# Antibody variants at a helix-and-strand surface of TonB

A strand histidine, able both to stack against rings and to form hydrogen bonds, distinguished this site on the energy transducer TonB from Mailhella. The binder was an antibody Fv. All structures and effects on binding described here were computed rather than measured.

Target: MEKAEKGRESEVLAVLLQAVEKHKRYPRQGRRSGAEGTCTLMVQVGGDGRVVSCTLAKVSGRSVLDAAAKRLGEKLVGLDVGSSGALKVLIPVHYRLTDR

Starting design: VH: QVQLVESGGGVVRPGRSLRLSCAASGFTFRYYSMNWVRQAPGKGLEWVAYIDYNSSDTYYRDSVKGRFTISRDDSKNTLYLQMNSLRTEDTAVYYCARQSFGLSSGGPYIFVLDVWGLGTTVTVSS VL: DIVMTQSPLSLSVTPGEPASISCRSSQSLLEPNGFIFLDWYLQKPGHSPQLLIYLASNRFSGVPDRFSGSGSGTEYTLKISRVEAEDVGVYYCMQIGSDSYTFGQGTKLEIK

Predicted starting complex, target first:
């Protein structure tokens, strides 16, 4: 008896959000052009608890950022998120320029 | 039980500052994006600010940019709104709201303001 | 900013009769994948807002099936098939399809 039922949603979110941060890369062309925006990924998890597909639910309006978000989503396919069944999750991906 | 409790409201003169707090309990705060929404007396709802779950990425309504700062301390499960250069039109009840990614094992997934606090009142008057 | 315009701003309904509230956006909320980032909230007198409908047409958990949402593009409707006394309050549409979220003006529903 490791965790309450509420903890399972937090754990699935933790796995997905950590993977998004791990694989997110600001595209070089986007950085040079000053492109900023938000994409939203729709992550589809199969019945075995693994990511089956990841598509854009919302585009940023900047093609270079949308392409970067799609590449990020492709890196999530196959990830075991530990769910007990199929899920669809909407995850925002923010592209903001900083001086770091 | 998921709960949000705002505090720090009060009565101040124009040009002064206030800091609002929102204490979160019953969920893993650092995994959720958070918002401030306000409501002037007798008026409708107005979104104020957003902060991302994993970083300091923030968005503001135009009328508060440069004056308000949303922030969070994940170690204290607390959301903040620093309000500087307050104006009479900032008079409102201020709500904090959690933005869910909408994980649902039996239904469609949601991306919504699913948990709201009771609000804290800010009055800006001379 | 995406401007959200509700109509009517107020309505009085006889108990048991239907109600319909419109919401129009200044630009389409329909995404290429078919998602529509449009929600409906109810604020009952003296309470915080509560979610009713998300993604234009989905009822949130615990919301009675007399509430339904529909629409696409720039035109959205919330319907209550049989208004009850507990439905009194102010209804808001909200778009979350941009980085700057916006509410409609609100529609106050009263019982005749």
């Amino acid at each position: 008896m490791e965790k309450a039922e509420k903890g399972r949603e937090s754990e699935v979110l933790a796995v997905l959000l950590q993977a998004v941060e791990k694989h997110k890369r600001y595209p070089r062309q986007g950085r040079r052009s000053g492109a900023e925006g938000t994409c939203t990924l729709m992550v589809q998890v199969g019945g075995d608890g693994r990511v089956v597909s990841c598509t854009l639910a919302k585009v940023s309006g900047r093609s270079v950022l949308d392409a970067a978000a799609k590449r990020l989503g492709e890196k999530l396919v196959g990830l075991d998120v530990g769910s007990s069944g199929a899920l669809k999750v909407l995850i925002p991906v923010h592209y903001r320029l900083t001086d770091r | 039980q998921v709960q949000l409790v705002e505090s720090g409201g009060g009565v101040v003169r124009p040009g002064r500052s206030l800091r609002l707090s929102c204490a979160a309990s019953g969920f893993t705060f650092r995994y959720y994006s958070m918002n401030w929404v306000r409501q002037a007396p007798g008026k409708g709802l107005e979104w104020v600010a957003y902060i991302d779950y994993n970083s300091s990425d923030t968005y503001y309504r135009d009328s508060v940019k440069g004056r308000f700062t949303i922030s969070r301390d994940d170690s204290k499960n607390t959301l903040y709104l620093q309000m500087n250069s307050l104006r009479t039109e900032d008079t409102a009840v201020y709500y904090c709201a959690r933005q869910s990614f909408g994980l649902s094992s039996g239904g469609p997934y949601i991306f919504v303001l699913d948990v709201w606090g009771l609000g804290t009142t800010v009055t800006v008057s001379s | 900013d995406i401007v959200m315009t509700q109509s009517p701003l107020s309505l009085s309904v006889t108990p048991g009769e239907p109600a319909s509230i419109s919401c129009r956006s200044s630009q389409s909320l329909l995404e290429p994948n078919g998602f529509i980032f449009l929600d409906w909230y109810l604020q009952k007198p003296g309470h915080s807002p509560q979610l009713l409908i998300y993604l234009a047409s989905n009822r949130f958990s615990g919301v009675p099936d007399r509430f339904s949402g529909s629409g696409s593009g720039t035109e959205y409707t919330l319907k209550i098939s049989r208004v009850e006394a507990e439905d009194v309050g102010v209804y808001y549409c909200m778009q979350i399809g941009s980085d700057s979220y916006t509410f409609g003006q609100g529609t106050k529903l009263e019982i005749k």

Numbering is sequential along each chain and follows no antibody scheme.

## CDR-H2 and the surrounding aromatic contacts

The first mutant carried heavy-chain T58->D, at a residue whose backbone hydrogen-bonded to target R96. Predicted affinity was essentially unchanged, and T58 stayed. Aspartate kept the bond and added a salt bridge to R96, but heavy-chain Y59 lost contact with that arginine, perhaps cancelling the gain.

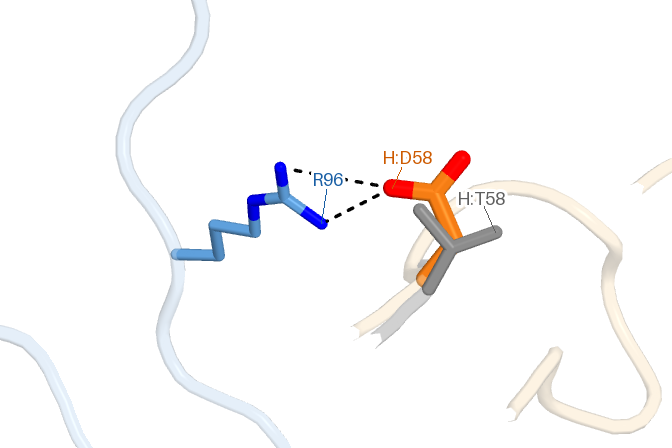
Heavy-chain T58->D beside target R96, with the old side chain gray, the new one orange and target residues blue. Only one of the repeated predictions is pictured each time, with dashes for its possible hydrogen bonds; the text follows the consensus of the predictions, so the two can differ.

Heavy-chain Y53->N replaced a ring that rested on L17 of the target helix. Predicted affinity fell sharply. No reliable complex was obtained, possibly because a short, polar asparagine could not cover the leucine.

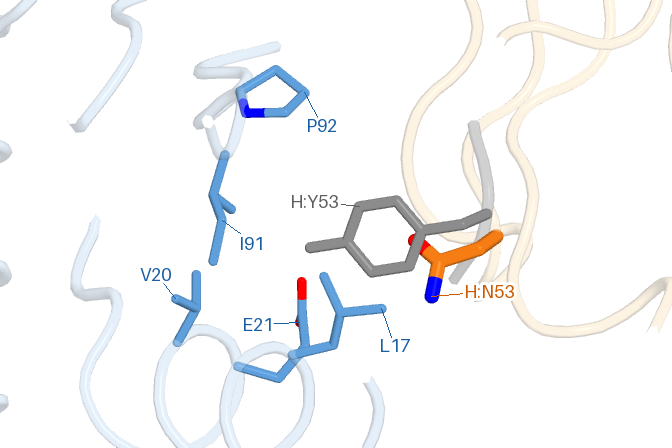
Heavy-chain Y53->N near target L17, V20 and E21.

Heavy-chain F101->M and S104->G were combined with light-chain F35->T. On the target, F101 had contacted L13 and P92, S104 had grazed L87, and F35 had covered A57 and L90. The mutant came out far behind in the prediction. Its placement was uncertain, plausibly because two hydrophobic patches lost their aromatic partners together.

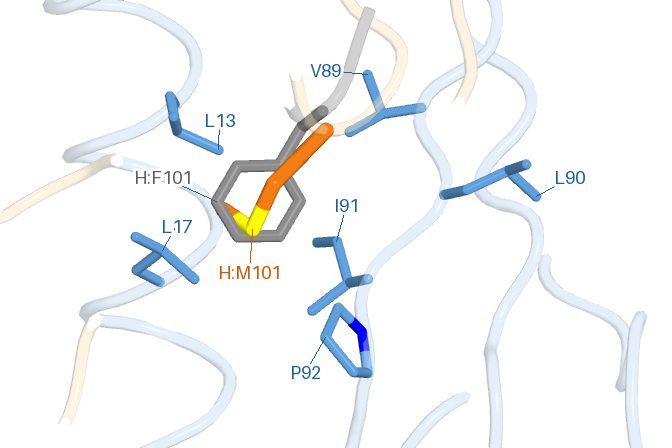
Heavy-chain F101->M near target L13, L17 and P92.

Heavy-chain D57->S altered a residue lying against target H94 and R96. Predicted affinity rose greatly, making this the best design so far. Serine touched only H94, while heavy-chain F101 gained contact with target I91. A small, neutral side chain may have fitted more easily beside the histidine.

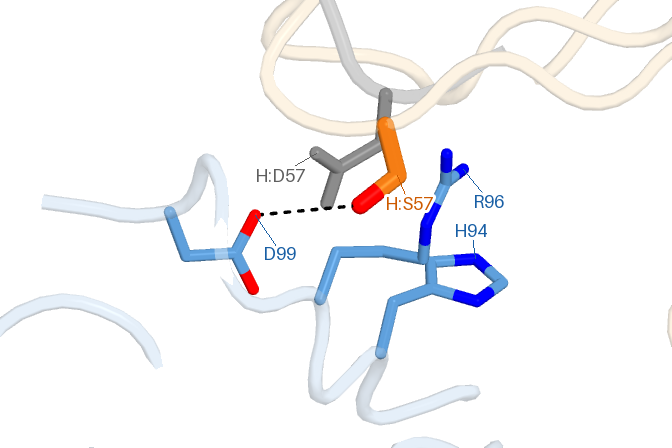
Heavy-chain D57->S near target H94 and R96.

On that background, heavy-chain F101->W was paired with light-chain F37->Y. F101 had sat among target L13, L17, I91 and P92, and F37 against target A57 and K58. The pair was predicted to impair binding severely. No dependable binding mode emerged, suggesting that at least one site lacked room for a larger side chain.

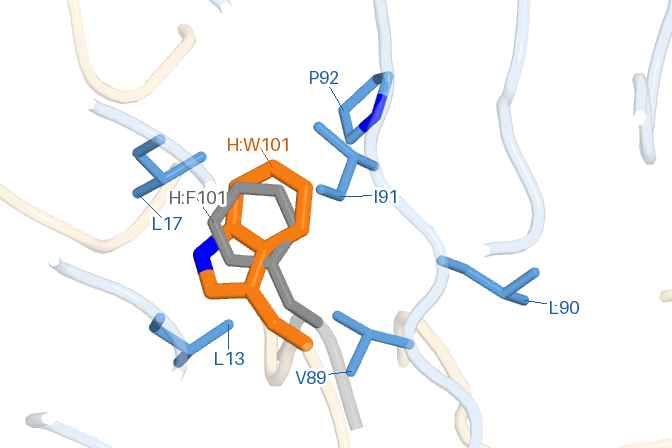
Heavy-chain F101->W among target L13, L17, I91 and P92.

Heavy-chain S57->I put a branched hydrophobic group where serine touched target H94. Predicted affinity decreased. Isoleucine reached both H94 and R96, but heavy-chain D52 lost its contact with H94, and heavy-chain T28 its hydrogen bond to target S10. The added bulk probably displaced neighbouring residues.

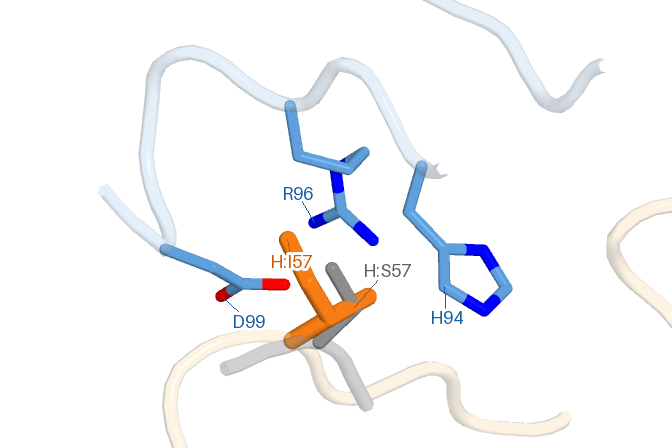
Heavy-chain S57->I near target H94 and R96.

Heavy-chain Y50->T exchanged a tyrosine that both leaned on target H94 and hydrogen-bonded to it. The replacement was predicted to be harmful. Threonine made no lasting target contact, presumably being too short, and heavy-chain F101 parted from target L17 and I91.

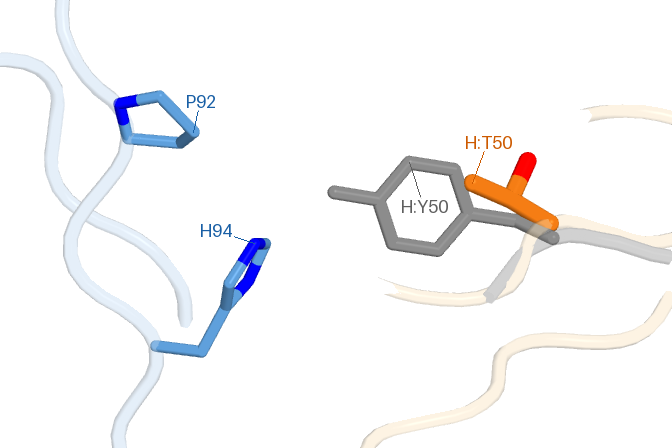
Heavy-chain Y50->T near target P92 and H94.

## CDR-L1 and CDR-H2 along the target strands

Heavy-chain S57->R and Y59->H accompanied light-chain E31->Q. S57 had touched target H94, while Y59 had contacted H94 and R96 and hydrogen-bonded to target T38. E31 had met target K58 and the V59 backbone. Predicted affinity dropped steeply. The complex could not be modelled with confidence; a more positive binder surface may have suited R96 and K58 poorly.

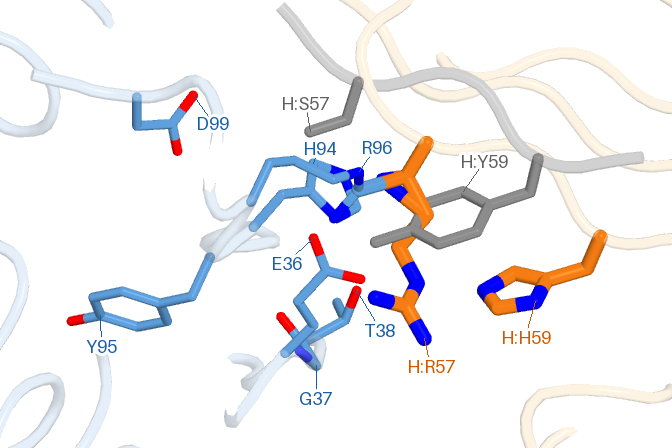
Heavy-chain S57->R and Y59->H near target T38, H94 and R96.

Light-chain F35->I changed a ring then lying over target M42 and A57. This mutant came out behind in the prediction. Isoleucine kept both contacts, but light-chain E31 and P32 lost their hold on target V59, suggesting that the ring helped position CDR-L1.

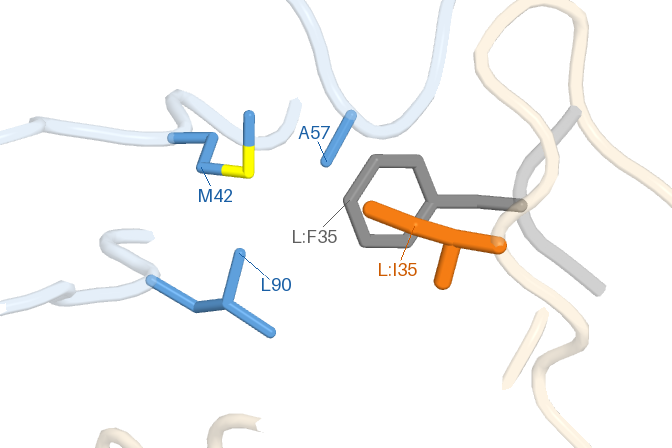
Light-chain F35->I near target M42, A57 and L90.

Heavy-chain G102->D was tested with light-chain E31->I and D99->E. G102 had skimmed target K88 and V89, E31 had engaged target K58 and V59, and D99 had hydrogen-bonded to target T38. A large decrease in predicted affinity followed. No trustworthy arrangement was found, so lost polar bonds and crowding at the glycine remained only possible causes.

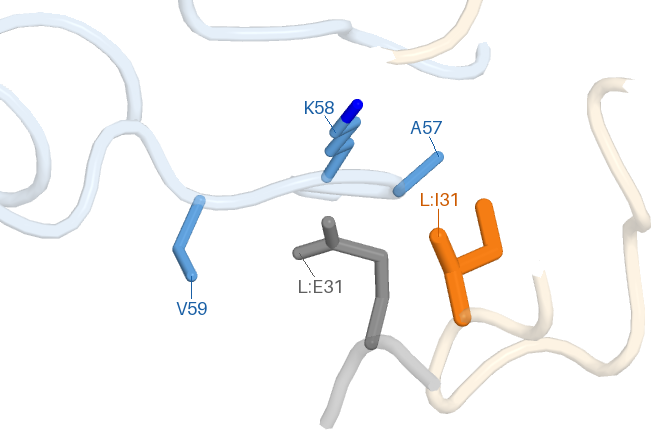
Light-chain E31->I near target A57, K58 and V59.

Heavy-chain Y50->W and Y59->P replaced the tyrosines bonded to target H94 and T38, respectively. Together they were predicted to impair binding. Tryptophan still lay against H94 but made no hydrogen bond, and proline had no stable target contact. Losing both hydroxyl groups probably contributed.

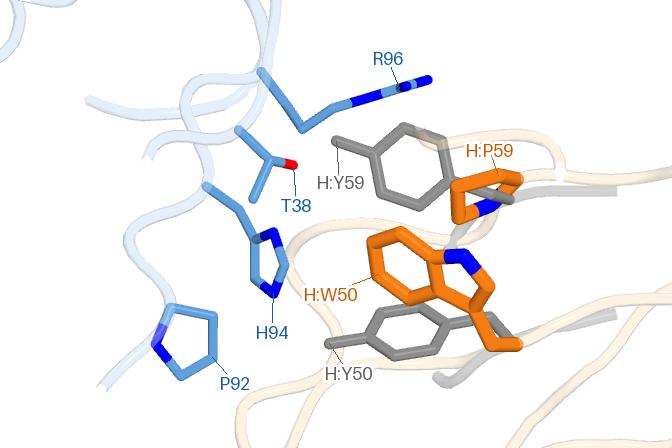
Heavy-chain Y50->W and Y59->P near target T38, H94 and R96.

## CDR-H3 and the flanking loops

Heavy-chain F101->P and Y109->P changed two CDR-H3 rings, the first touching target L13, L17, I91 and P92, the second target K88 and L90. Predicted affinity increased, and the mutant became the best design so far. P101 retained only L13, P109 added V89 to K88 and L90, and the light-chain I96 backbone gained a hydrogen bond to target K58. The prolines may have stiffened the loop in a suitable shape, although neither was tested alone.

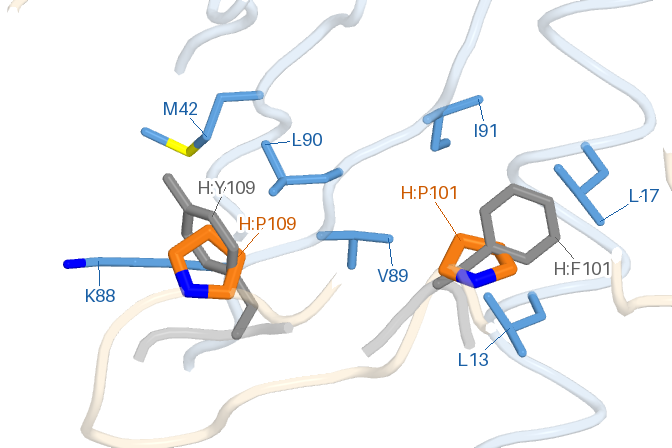
Heavy-chain F101->P and Y109->P near target L13, K88, V89 and L90.

With both prolines in place, heavy-chain G102->D was made alone, at a glycine lightly touching target E9, K88 and V89. It was predicted to be very harmful. Aspartate only brushed K88 and V89, while heavy-chain Y53 lost target E21 and light-chain E31 lost its salt bridge to target K58. Repulsion from E9 or backbone strain could have unsettled the interface.

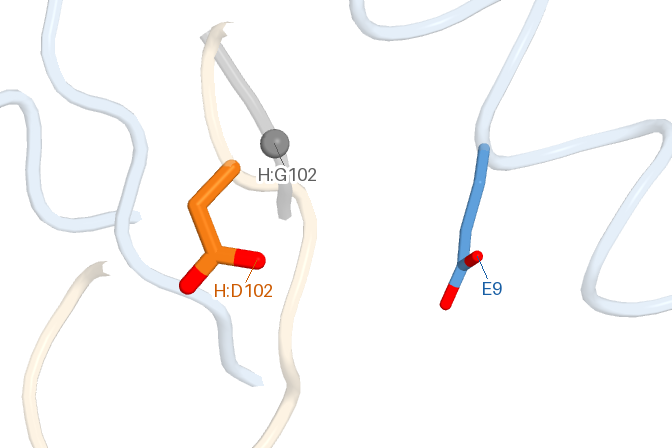
Heavy-chain G102->D near target E9.

Light-chain P32->A and F37->L altered a proline resting on target V59 and a ring spanning target A57, K58 and L90. Predicted affinity fell substantially. Alanine merely grazed A57, leucine kept only K58, and hydrogen bonds elsewhere were rearranged. The smaller side chains probably covered the strands less well.

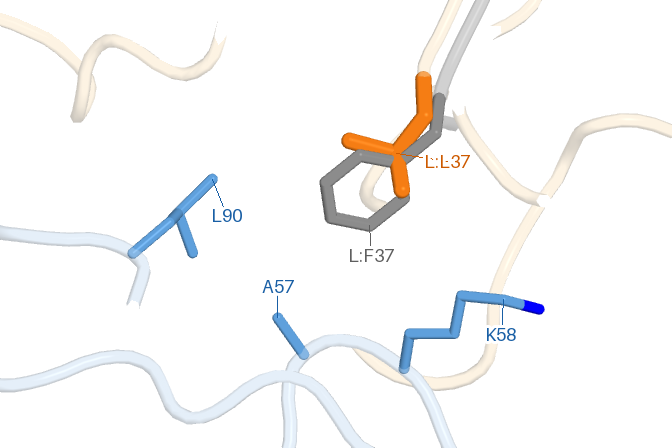
Light-chain F37->L near target A57, K58 and L90.

Heavy-chain P101->V and P108->G were joined by light-chain S98->P. P101 had touched target L13, P108 had no persistent partner, and S98 had hydrogen-bonded to target T38. The prediction placed this mutant far behind. The antibody shifted: V101 met target K6 and L90, P98 met target S60, G108 stayed unengaged, and heavy-chain Y50 lost its bond to target H94. A looser CDR-H3, the lost T38 bonding, or both may have been responsible.

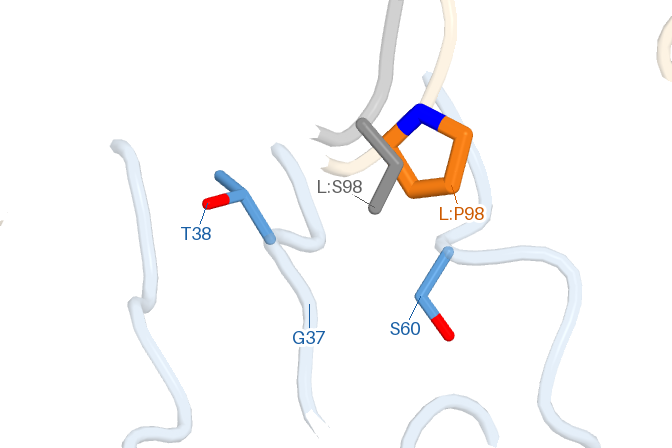
Light-chain S98->P near target G37, T38 and S60.

Heavy-chain T28->Q, Y32->S and L103->W were introduced together. T28 and Y32 had hydrogen-bonded to target S10 and E9, respectively, and L103 had nestled among target E9, V12, L13, L87 and V89. The mutant came out ahead in the prediction and was kept. Tryptophan contacted the same residues as leucine, and light-chain D99 regained its bond to target T38. Both CDR-H1 bonds disappeared, as did the salt bridge from light-chain E31 to target K58. Fuller packing by tryptophan may have outweighed such losses, but no replacement was isolated.

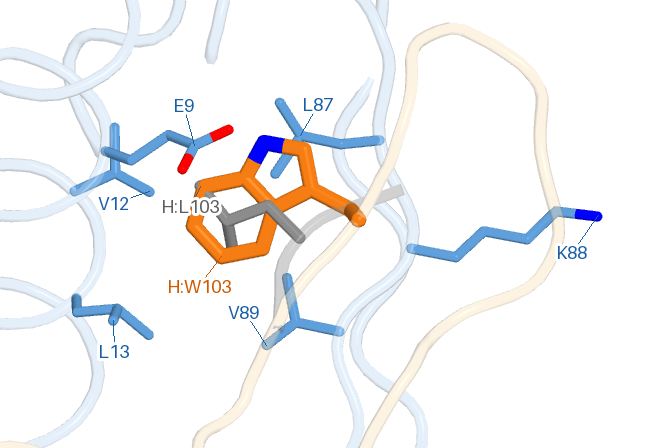
Heavy-chain L103->W among target E9, V12, L13, L87 and V89.

## The whole interface

That last mutant was the best overall, with predicted affinity far above the start. It carried heavy-chain T28->Q, Y32->S, D57->S, F101->P, L103->W and Y109->P, with the light chain unchanged.

Final design: VH: QVQLVESGGGVVRPGRSLRLSCAASGFQFRYSSMNWVRQAPGKGLEWVAYIDYNSSSTYYRDSVKGRFTISRDDSKNTLYLQMNSLRTEDTAVYYCARQSPGWSSGGPPIFVLDVWGLGTTVTVSS VL: DIVMTQSPLSLSVTPGEPASISCRSSQSLLEPNGFIFLDWYLQKPGHSPQLLIYLASNRFSGVPDRFSGSGSGTEYTLKISRVEAEDVGVYYCMQIGSDSYTFGQGTKLEIK

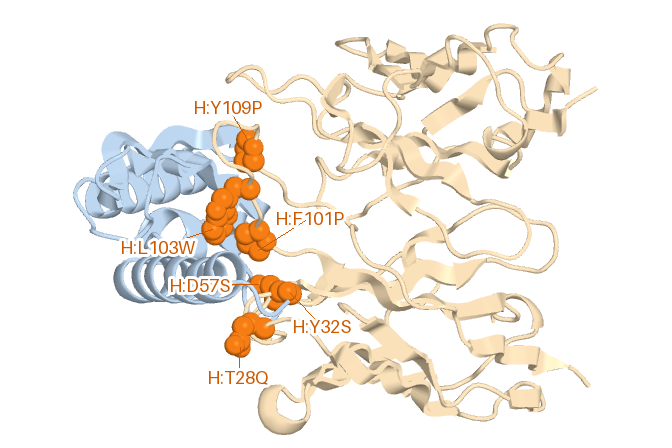
The final complex, with the target pale blue, the binder pale orange and side chains that differ from the start as orange spheres.

Around target H94 and T38, the predictions favored tyrosines that both pack and hydrogen-bond at heavy-chain 50 and 59, with a small serine at 57 rather than aspartate or isoleucine. Against target L17 and E21, they favored heavy-chain Y53. Between helix and strands, they preferred heavy-chain prolines at 101 and 109 and a large hydrophobic residue at 103, each supported only in combination. Along target A57 to V59 and L90, the preferred light chain kept aromatic F35 and F37, alongside P32 and acidic E31.

The predictions argued against shortening heavy-chain Y50 or Y53, trading the light-chain F35 ring for isoleucine, or replacing heavy-chain G102 with aspartate. Overall, they appeared to favor close fit and loop shape over additional polar bonds.